# Fitting a minibinder to a Cellvibrio DUF2141 protein

How can a helical binder grip a surface built mostly from loops? This site on a DUF2141 domain-containing protein from Cellvibrio mixes nonpolar side chains with charged groups and exposed backbone. A partner has to cover the greasy parts without leaving polar groups buried and unpaired.

Target sequence: MKKYLSFIASTSFLLAAFSPNLSAAELTVDVSNIQQVQGSLYISLYKDEQGFNANTNFVKREKVNVDKNTLQIKLGDLPAGDYALKTYQDVNDNGKLDFNGMLPSEPYGSSSKSKELAPPGFTDAKFTLDSNRTIQIQLLK

Starting 90-residue binder: EEEEEEEELSEEELEYLYRFLERMPERILRRKGAGFAPEFFEVLSSGSKEERKKILRKLLKKHRPFIKEELINLWTPPEEEERRRRRRRQ

In silico complex, binder last:
Amino acid sequence: MKKYLSFIASTSFLLAAFSPNLSAAELTVDVSNIQQVQGSLYISLYKDEQGFNANTNFVKREKVNVDKNTLQIKLGDLPAGDYALKTYQDVNDNGKLDFNGMLPSEPYGSSSKSKELAPPGFTDAKFTLDSNRTIQIQLLK
Amino acid sequence: EEEEEEEELSEEELEYLYRFLERMPERILRRKGAGFAPEFFEVLSSGSKEERKKILRKLLKKHRPFIKEELINLWTPPEEEERRRRRRRQ
């Protein structure tokens, strides 16, 4: 049996080489207020409003098992610049954020500091990554 | 006129839906075109919660599946939504 793990790693490095001239900064996300320790957390990183609003063109998208009331997700080294985060907890592992009527029925959050029960806005969620940084997200609901 | 969309929207649902429509106007208008625009603009120009609730109910009567899909797509990537749709059809 032959393994091609080096091939997969090469693909990842090509993406990282996209911005060689910029100072790289490590982004970490601390997610708190996880009231149900089950299911998976989805976290998505965007670089502009178009992708943030359309839920497309992720810089990164990760799925993490929820095994604690707080989670730390390391998103790795990224070019310096502006970013925004959205996250939700898929409590029942059906692959999506569940809705009851017009409102999410599973926990969600963003890099916005607002506690408003609303879809997150890019302007409120935007942050600058210019050195190693940890972003705090408290899940709503 | 009686509608079978009798599920009453909570104040939280109304606010969430209103904020969604407020933040996503071009995406929504582009997909539905002129047939959606009158009700959509009526929502954005409403001044009171009572008027907004009435207009949102009217909007949902005509466009509920589309609006629900767009609410979901804000969080769940389209490929995940496409997988759910295939299961329902198959």
């Amino acid at each position: 049996m032959k393994k091609y793990l080096s091939f997969i790693a090469s693909t990842s490095f090509l993406l990282a080489a996209f911005s060689p001239n910029l100072s790289a900064a490590e982004l970490t996300v601390d997610v708190s207020n996880i009231q149900q320790v089950q299911g998976s957390l989805y976290i998505s990183l965007y670089k502009d409003e178009q992708g943030f609003n359309a839920n497309t063109n992720f810089v990164k998208r990760e799925k993490v098992n929820v095994d604690k009331n707080t989670l730390q997700i390391k998103l790795g080294d990224l070019p310096a610049g502006d970013y925004a985060l959205k996250t939700y907890q898929d409590v029942n592992d059906n692959g999506k954020l569940d809705f009851n009527g017009m409102l999410p029925s599973e926990p969600y959050g963003s890099s916005s500091k607002s506690k408003e029960l609303a879809p997150p806005g890019f302007t409120d969620a935007k942050f600058t990554l210019d050195s190693n940084r940890t972003i705090q997200i408290q899940l709503l609901k | 006129e009686e509608e079978e969309e009798e599920e009453e929207l909570s104040e939280e649902e109304l606010e969430y839906l209103y904020r969604f429509l407020e933040r996503m106007p071009e995406r929504i208008l582009r997909r539905k075109g002129a047939g959606f625009a009158p009700e959509f603009f009526e929502v954005l120009s409403s001044g009171s919660k009572e008027e907004r609730k009435k207009i949102l109910r009217k909007l949902l009567k005509k466009h509920r599946p589309f609006i629900k899909e767009e609410l979901i797509n804000l969080w769940t990537p389209p490929e995940e939504e496409e997988r759910r749709r295939r299961r329902r059809r198959q």

All structures and binding outcomes here are computed predictions, with no experimental measurements behind them. Each trial changes the baseline, meaning the best design so far. Target residues are labelled as such; all others belong to the binder.

## Trial 1

Should Y16L/R23F/L74D go into the next round?

Prediction: No; it seems to undermine binding severely.

In the baseline, Y16 on helix 1 rests against target L103, P104, A118 and P119, and R23 forms a salt bridge with target E116. L74 on helix 3 meets target N53 and P119. The variant cannot be placed reliably, so the smaller side chain, the lost charge or a buried aspartate could each be responsible.

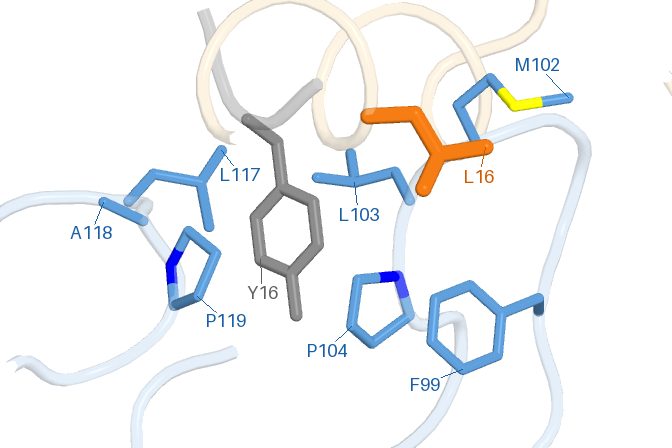
Y16L laid onto the earlier design's pose near target L103, P104 and P119, with the old side chain gray, the new one orange and target residues blue. Here and below, any dashes link polar atoms that lie close in one sampled model; the text goes by what most predictions agree on, which may be fewer bonds.

## Trial 2

Which direction does affinity move with R27K/E80K/R84K?

Prediction: Nowhere; it stays about level.

R27 hydrogen-bonds to the backbone of target N53, whereas K27 only grazes target Q50 and A54. Positions 80 and 84 on helix 4 make no lasting contact before or after. Gains and losses elsewhere may cancel, and the baseline stays.

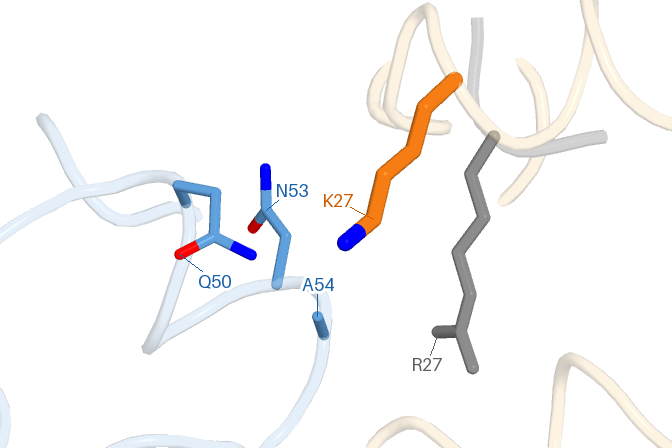
R27K beside target Q50, N53 and A54.

## Trial 3

What's the likely effect of Y16I/I72L/E80Y/R83S?

Prediction: Likely a large loss in binding.

No dependable complex emerges. In the baseline, I72 touches target F99, while E80 and R83 lie off the interface. Replacing the broad Y16 ring with a short, branched side chain is a plausible cause, though it is not tested alone.

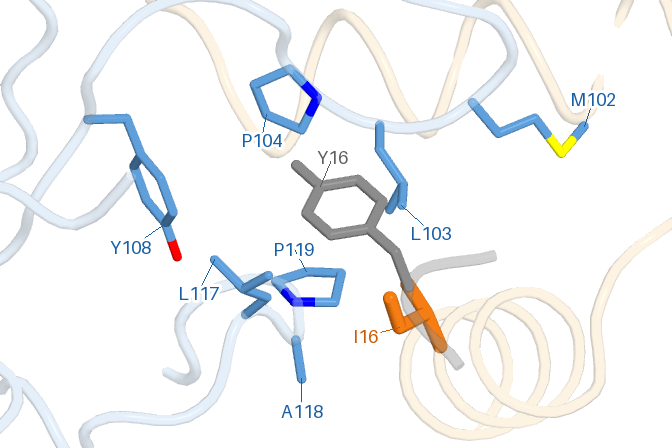
Y16I near target L103, P104 and P119.

## Trial 4

Would E12Y/Y16M/L71Y/E80Y make the binder better?

Prediction: Probably not; it looks worse.

Y12 and Y71 add hydrogen bonds to the target backbone at L117 and M102, respectively, and Y80 reaches target R61. However, M16 lacks the old ring's contacts with target L103 and P104, the binder shifts, and F20 leaves target P119. The additions apparently fail to repay the disturbed packing.

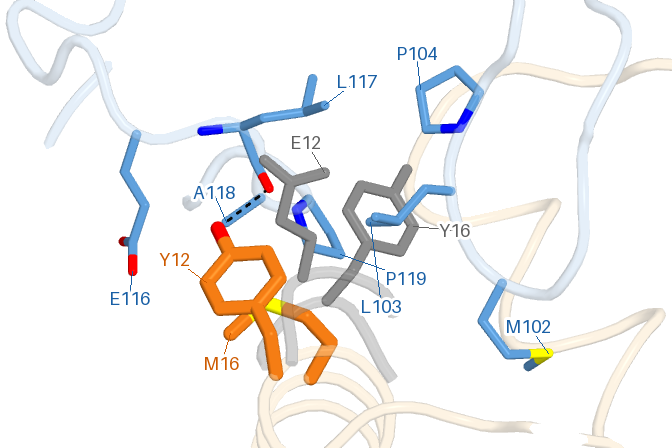
Y16M and E12Y with target L103, E116, L117 and P119.

## Trial 5

Does Y16W/N73D/P77A/R84W strengthen or weaken the complex?

Prediction: It weakens it greatly.

W16 extends to target F99 and L117, W84 finds target K96, and D73 keeps the backbone hydrogen bond to target N55. Meanwhile A77 loses target F58, and W75 loses target Y88 and F99. The bulkier ring at 16 may crowd W75, although losing the rigid P77 could also matter.

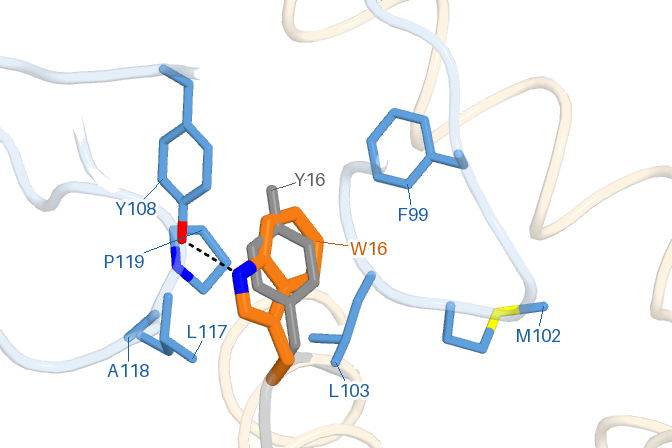
Y16W among target F99, L103, L117 and P119.

## Trial 6

Should Y16V/K68D/L71F go into the next round?

Prediction: No; binding seems to suffer badly.

In the baseline, K68 lies along target F99 and hydrogen-bonds to the backbone of target G101, while L71 covers target F99 and M102. Aspartate lacks lysine's reach and donor group, and valine fills less space than tyrosine. With no trustworthy placement for the variant, these explanations remain tentative.

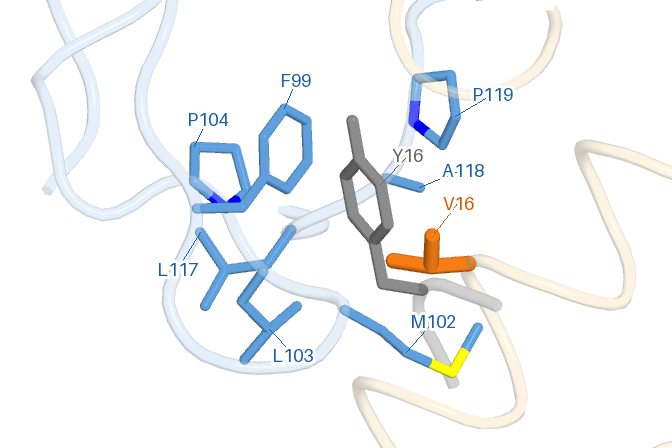
Y16V near target L103, A118 and P119.

## Trial 7

Which direction does affinity move with Y16F/R23I/L74F?

Prediction: Upward.

F16 keeps tyrosine's partners and adds target Y108 and L117, suggesting that this largely nonpolar hollow suits a ring without a hydroxyl. I23 gives up the salt bridge with target E116 and settles against target P119 and G121. F74 spreads onto target F52, K86 and P120. Better nonpolar packing may explain the gain, and all three changes enter the baseline.

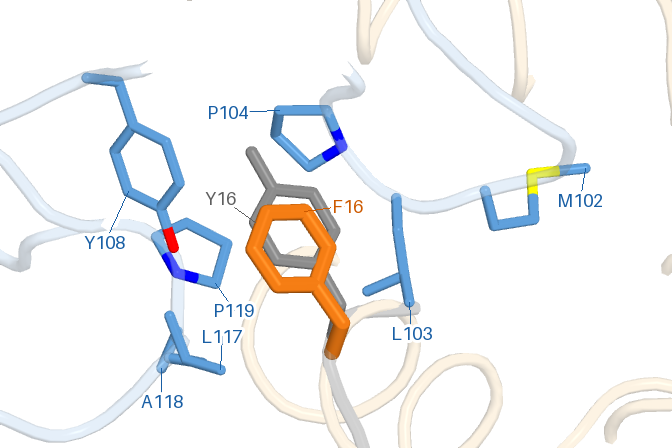
Y16F among target L103, Y108, L117 and P119.

## Trial 8

What's the likely effect of I72E/W75F/E82L/R85Q?

Prediction: Likely a gain in binding.

F75 retains target L97, F99, Y108 and P119 while trading target Y88 for P120, and E72 still touches target F99. L82 leans on target F58 and R61, where glutamate hardly made contact. Q85 keeps target F58 and removes a positive charge near target R61, which may relieve repulsion. All four changes are carried forward.

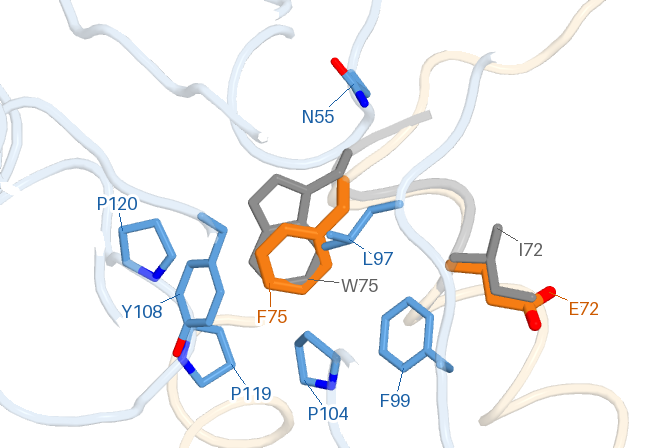
W75F and I72E with target L97, F99, Y108 and P120.

## Trial 9

Would F16M/L60H/K68W/F74L make the binder better?

Prediction: Probably not; it looks far worse.

M16 loses target Y108 and L117, and L74 loses target F52, N53 and P120. W68 gives up target F99 and the hydrogen bond to target G101. H60 sits more firmly against target M102, but that seems poor compensation for two well-seated rings and the lysine.

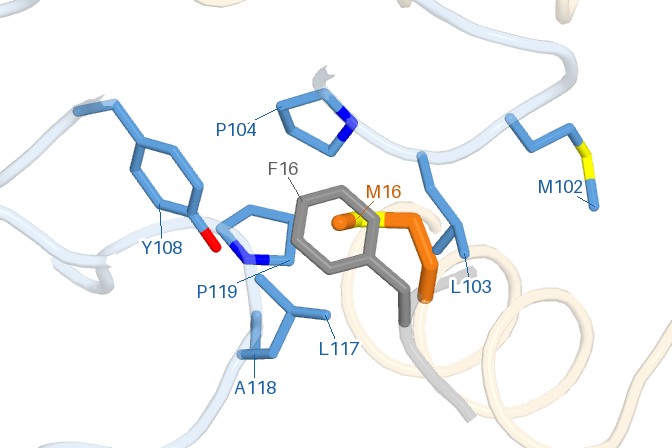
F16M near target L103, Y108 and L117.

## Trial 10

Does F16V/N73S/F75I strengthen or weaken the complex?

Prediction: It weakens it sharply.

V16 falls short of target P104, Y108 and P119. I75 picks up target P104 but loses target F99, Y108, P119 and P120, along with its backbone bond to target N55. S73 preserves its own backbone bond, so the missing rings are the likelier cause.

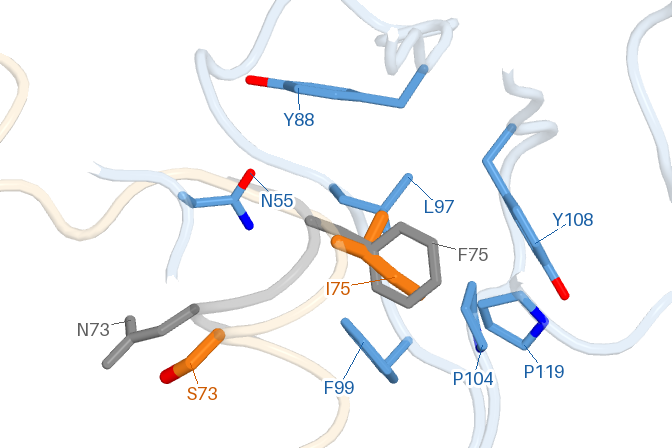
F75I and N73S with target N55, L97, F99 and Y108.

## Trial 11

Should F16I/L60M/T76M/Q85Y go into the next round?

Prediction: No; it seems to undermine binding.

I16 retains only target L103 and A118. M76 touches target Y88 and L97 but lacks the threonine hydroxyl that can bond to the latter's backbone. M60, like leucine, just skims target M102. Y85 adds target K60 and R61, apparently too little to offset the losses.

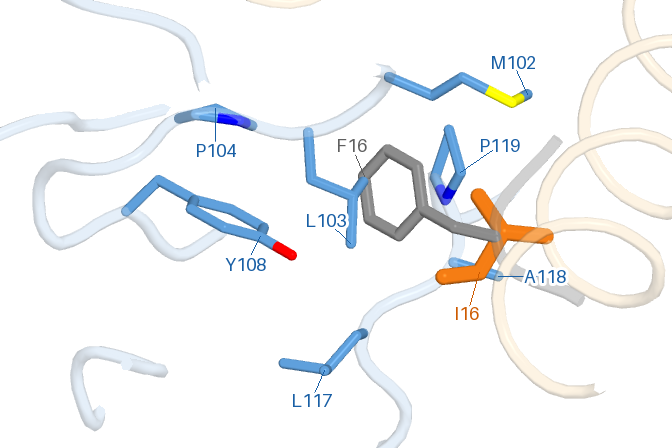
F16I near target L103, P104 and A118.

## Trial 12

Which direction does affinity move with M24Q/P25A/S45A/I67L?

Prediction: Upward.

M24 has no stable partner, whereas Q24 touches target N53 and hydrogen-bonds to its backbone, a natural role for an amide. Positions 25, 45 and 67 stay off the interface, though replacing proline may steady helix 1. R27 also gains target N53, and L60 gains target M102. The contributions cannot be separated, and all four changes join the baseline.

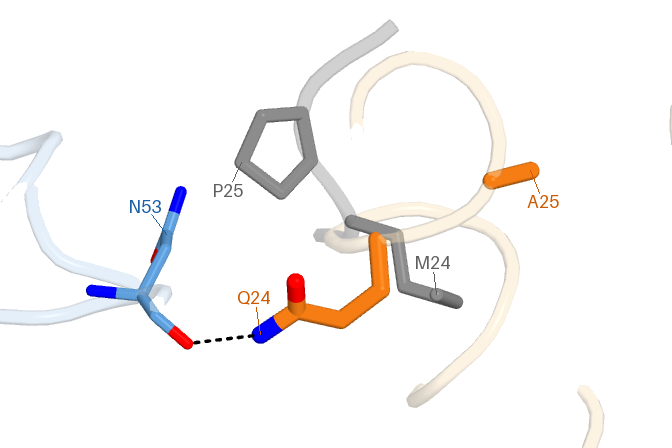
M24Q and P25A with target N53.

## Trial 13

What's the likely effect of E1D/R19K/A34K?

Prediction: Likely no real change.

K19 reproduces arginine's salt bridge with target E116 and its contact with target A118, so either positive side chain seems to serve. Loop positions 1 and 34 do not engage the target in either design. The baseline stays.

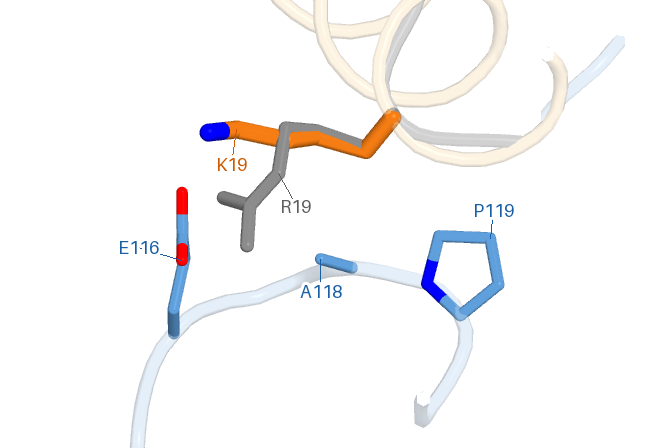
R19K beside target E116, A118 and P119.

## Trial 14

Would F16Y/R19H/R27K/L82N make the binder better?

Prediction: Probably not; it looks worse.

Y16 loses target Y108 and L117, and H19, usually uncharged, loses the salt bridge with target E116. K27 keeps target A54 but leaves target N53, while polar N82 lets go of target F58 and R61. Any of these losses could contribute.

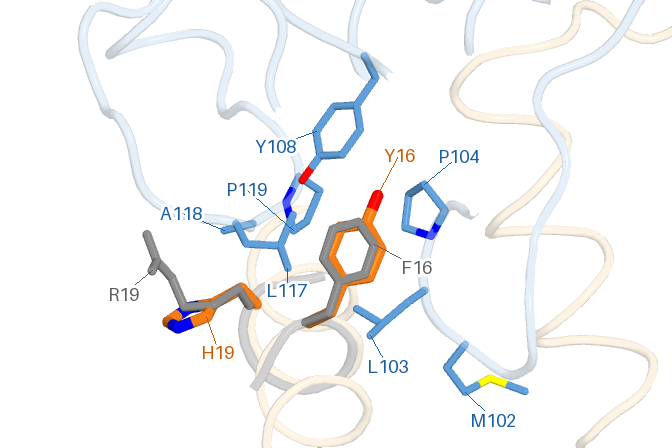
F16Y and R19H with target Y108, L117, A118 and P119.

## Trial 15

Does F16V/K68R/L71R/P77R strengthen or weaken the complex?

Prediction: It weakens it greatly.

V16 again misses target P104, Y108 and P119. R68 disengages, although R71 takes over the hydrogen bond to target G101. R77 exchanges proline's contacts with target F58 and R61 for bonds to the target backbone at A54 and N55. The new polar contacts seem unable to replace the lost packing.

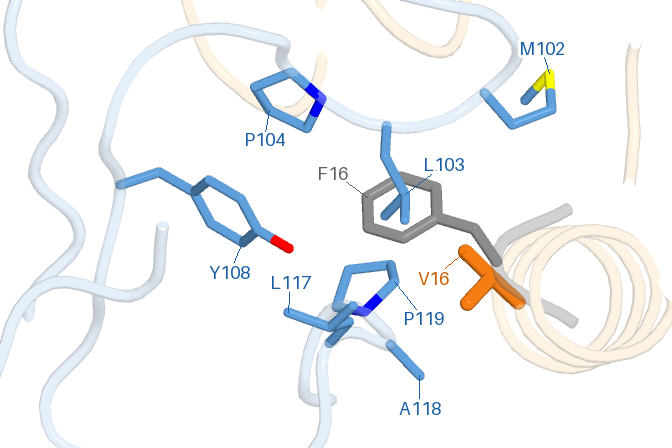
F16V near target L103, L117 and A118.

## Trial 16

Should F20P/Q24M/L71M be carried forward?

Prediction: No; it seems to undermine binding severely.

P20 still touches target P119, but proline lacks a backbone NH and may distort helix 1. Consistent with that, F16 loses target A118 and R27 loses target N53. M24 also forfeits the hydrogen bond to target N53, and M71 keeps target F99 but leaves target M102.

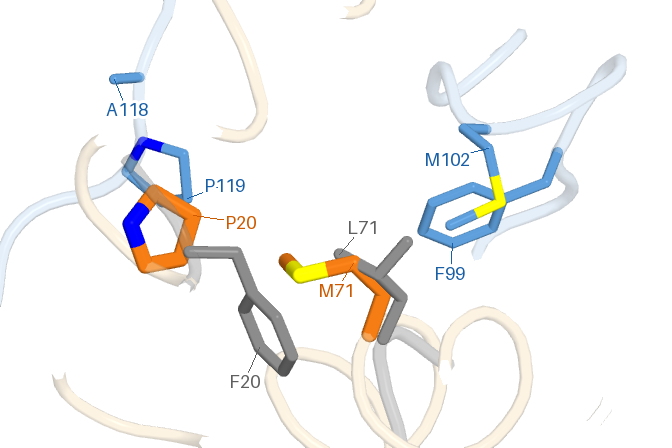
L71M and F20P with target F99, M102, A118 and P119.

## What this target wants from a binder

The best design comes from trial 12 and includes the changes from trials 7 and 8. It is predicted to bind far better than the start.

Final sequence: EEEEEEEELSEEELEFLYRFLEIQAERILRRKGAGFAPEFFEVLASGSKEERKKILRKLLKKHRPFLKEELENFFTPPEEELRRQRRRRQ

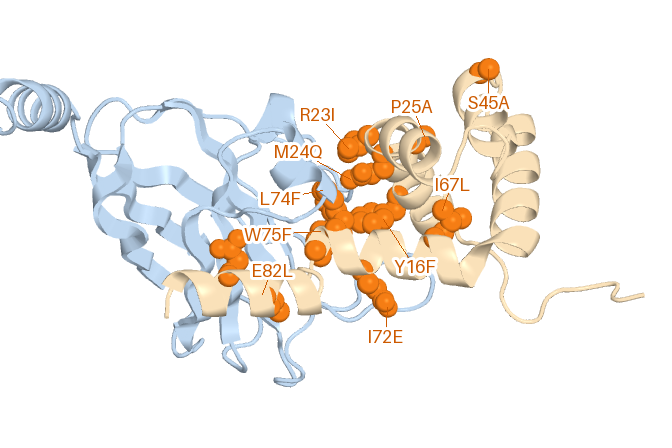
The whole final complex, with the target pale blue, the binder pale orange and side chains that differ from the start as orange spheres.

The predictions favor phenylalanine at positions 16, 74 and 75. F16 fills the hollow lined by target L103, P104, Y108 and L117 to P119. F74 covers target F52, N53, K86 and P120, while F75 lies against target L97, F99, Y108, P119 and P120. Nonpolar support comes from L71 on target F99 and M102, and from P77 and L82 on target F58 and R61.

Around this core, the models favor side chains that hydrogen-bond to exposed backbone: Q24 to target N53, K68 to target G101 and T76 to target L97. They also favor arginine or lysine at 19, opposite target E116, and a neutral residue at 85, near target R61.

The predictions argue against replacing the three rings with aliphatic side chains, enlarging the ring at 16, putting aspartate at 74, replacing K68 or placing proline within helix 1. Because every trial combines several changes, each of these preferences is an inference.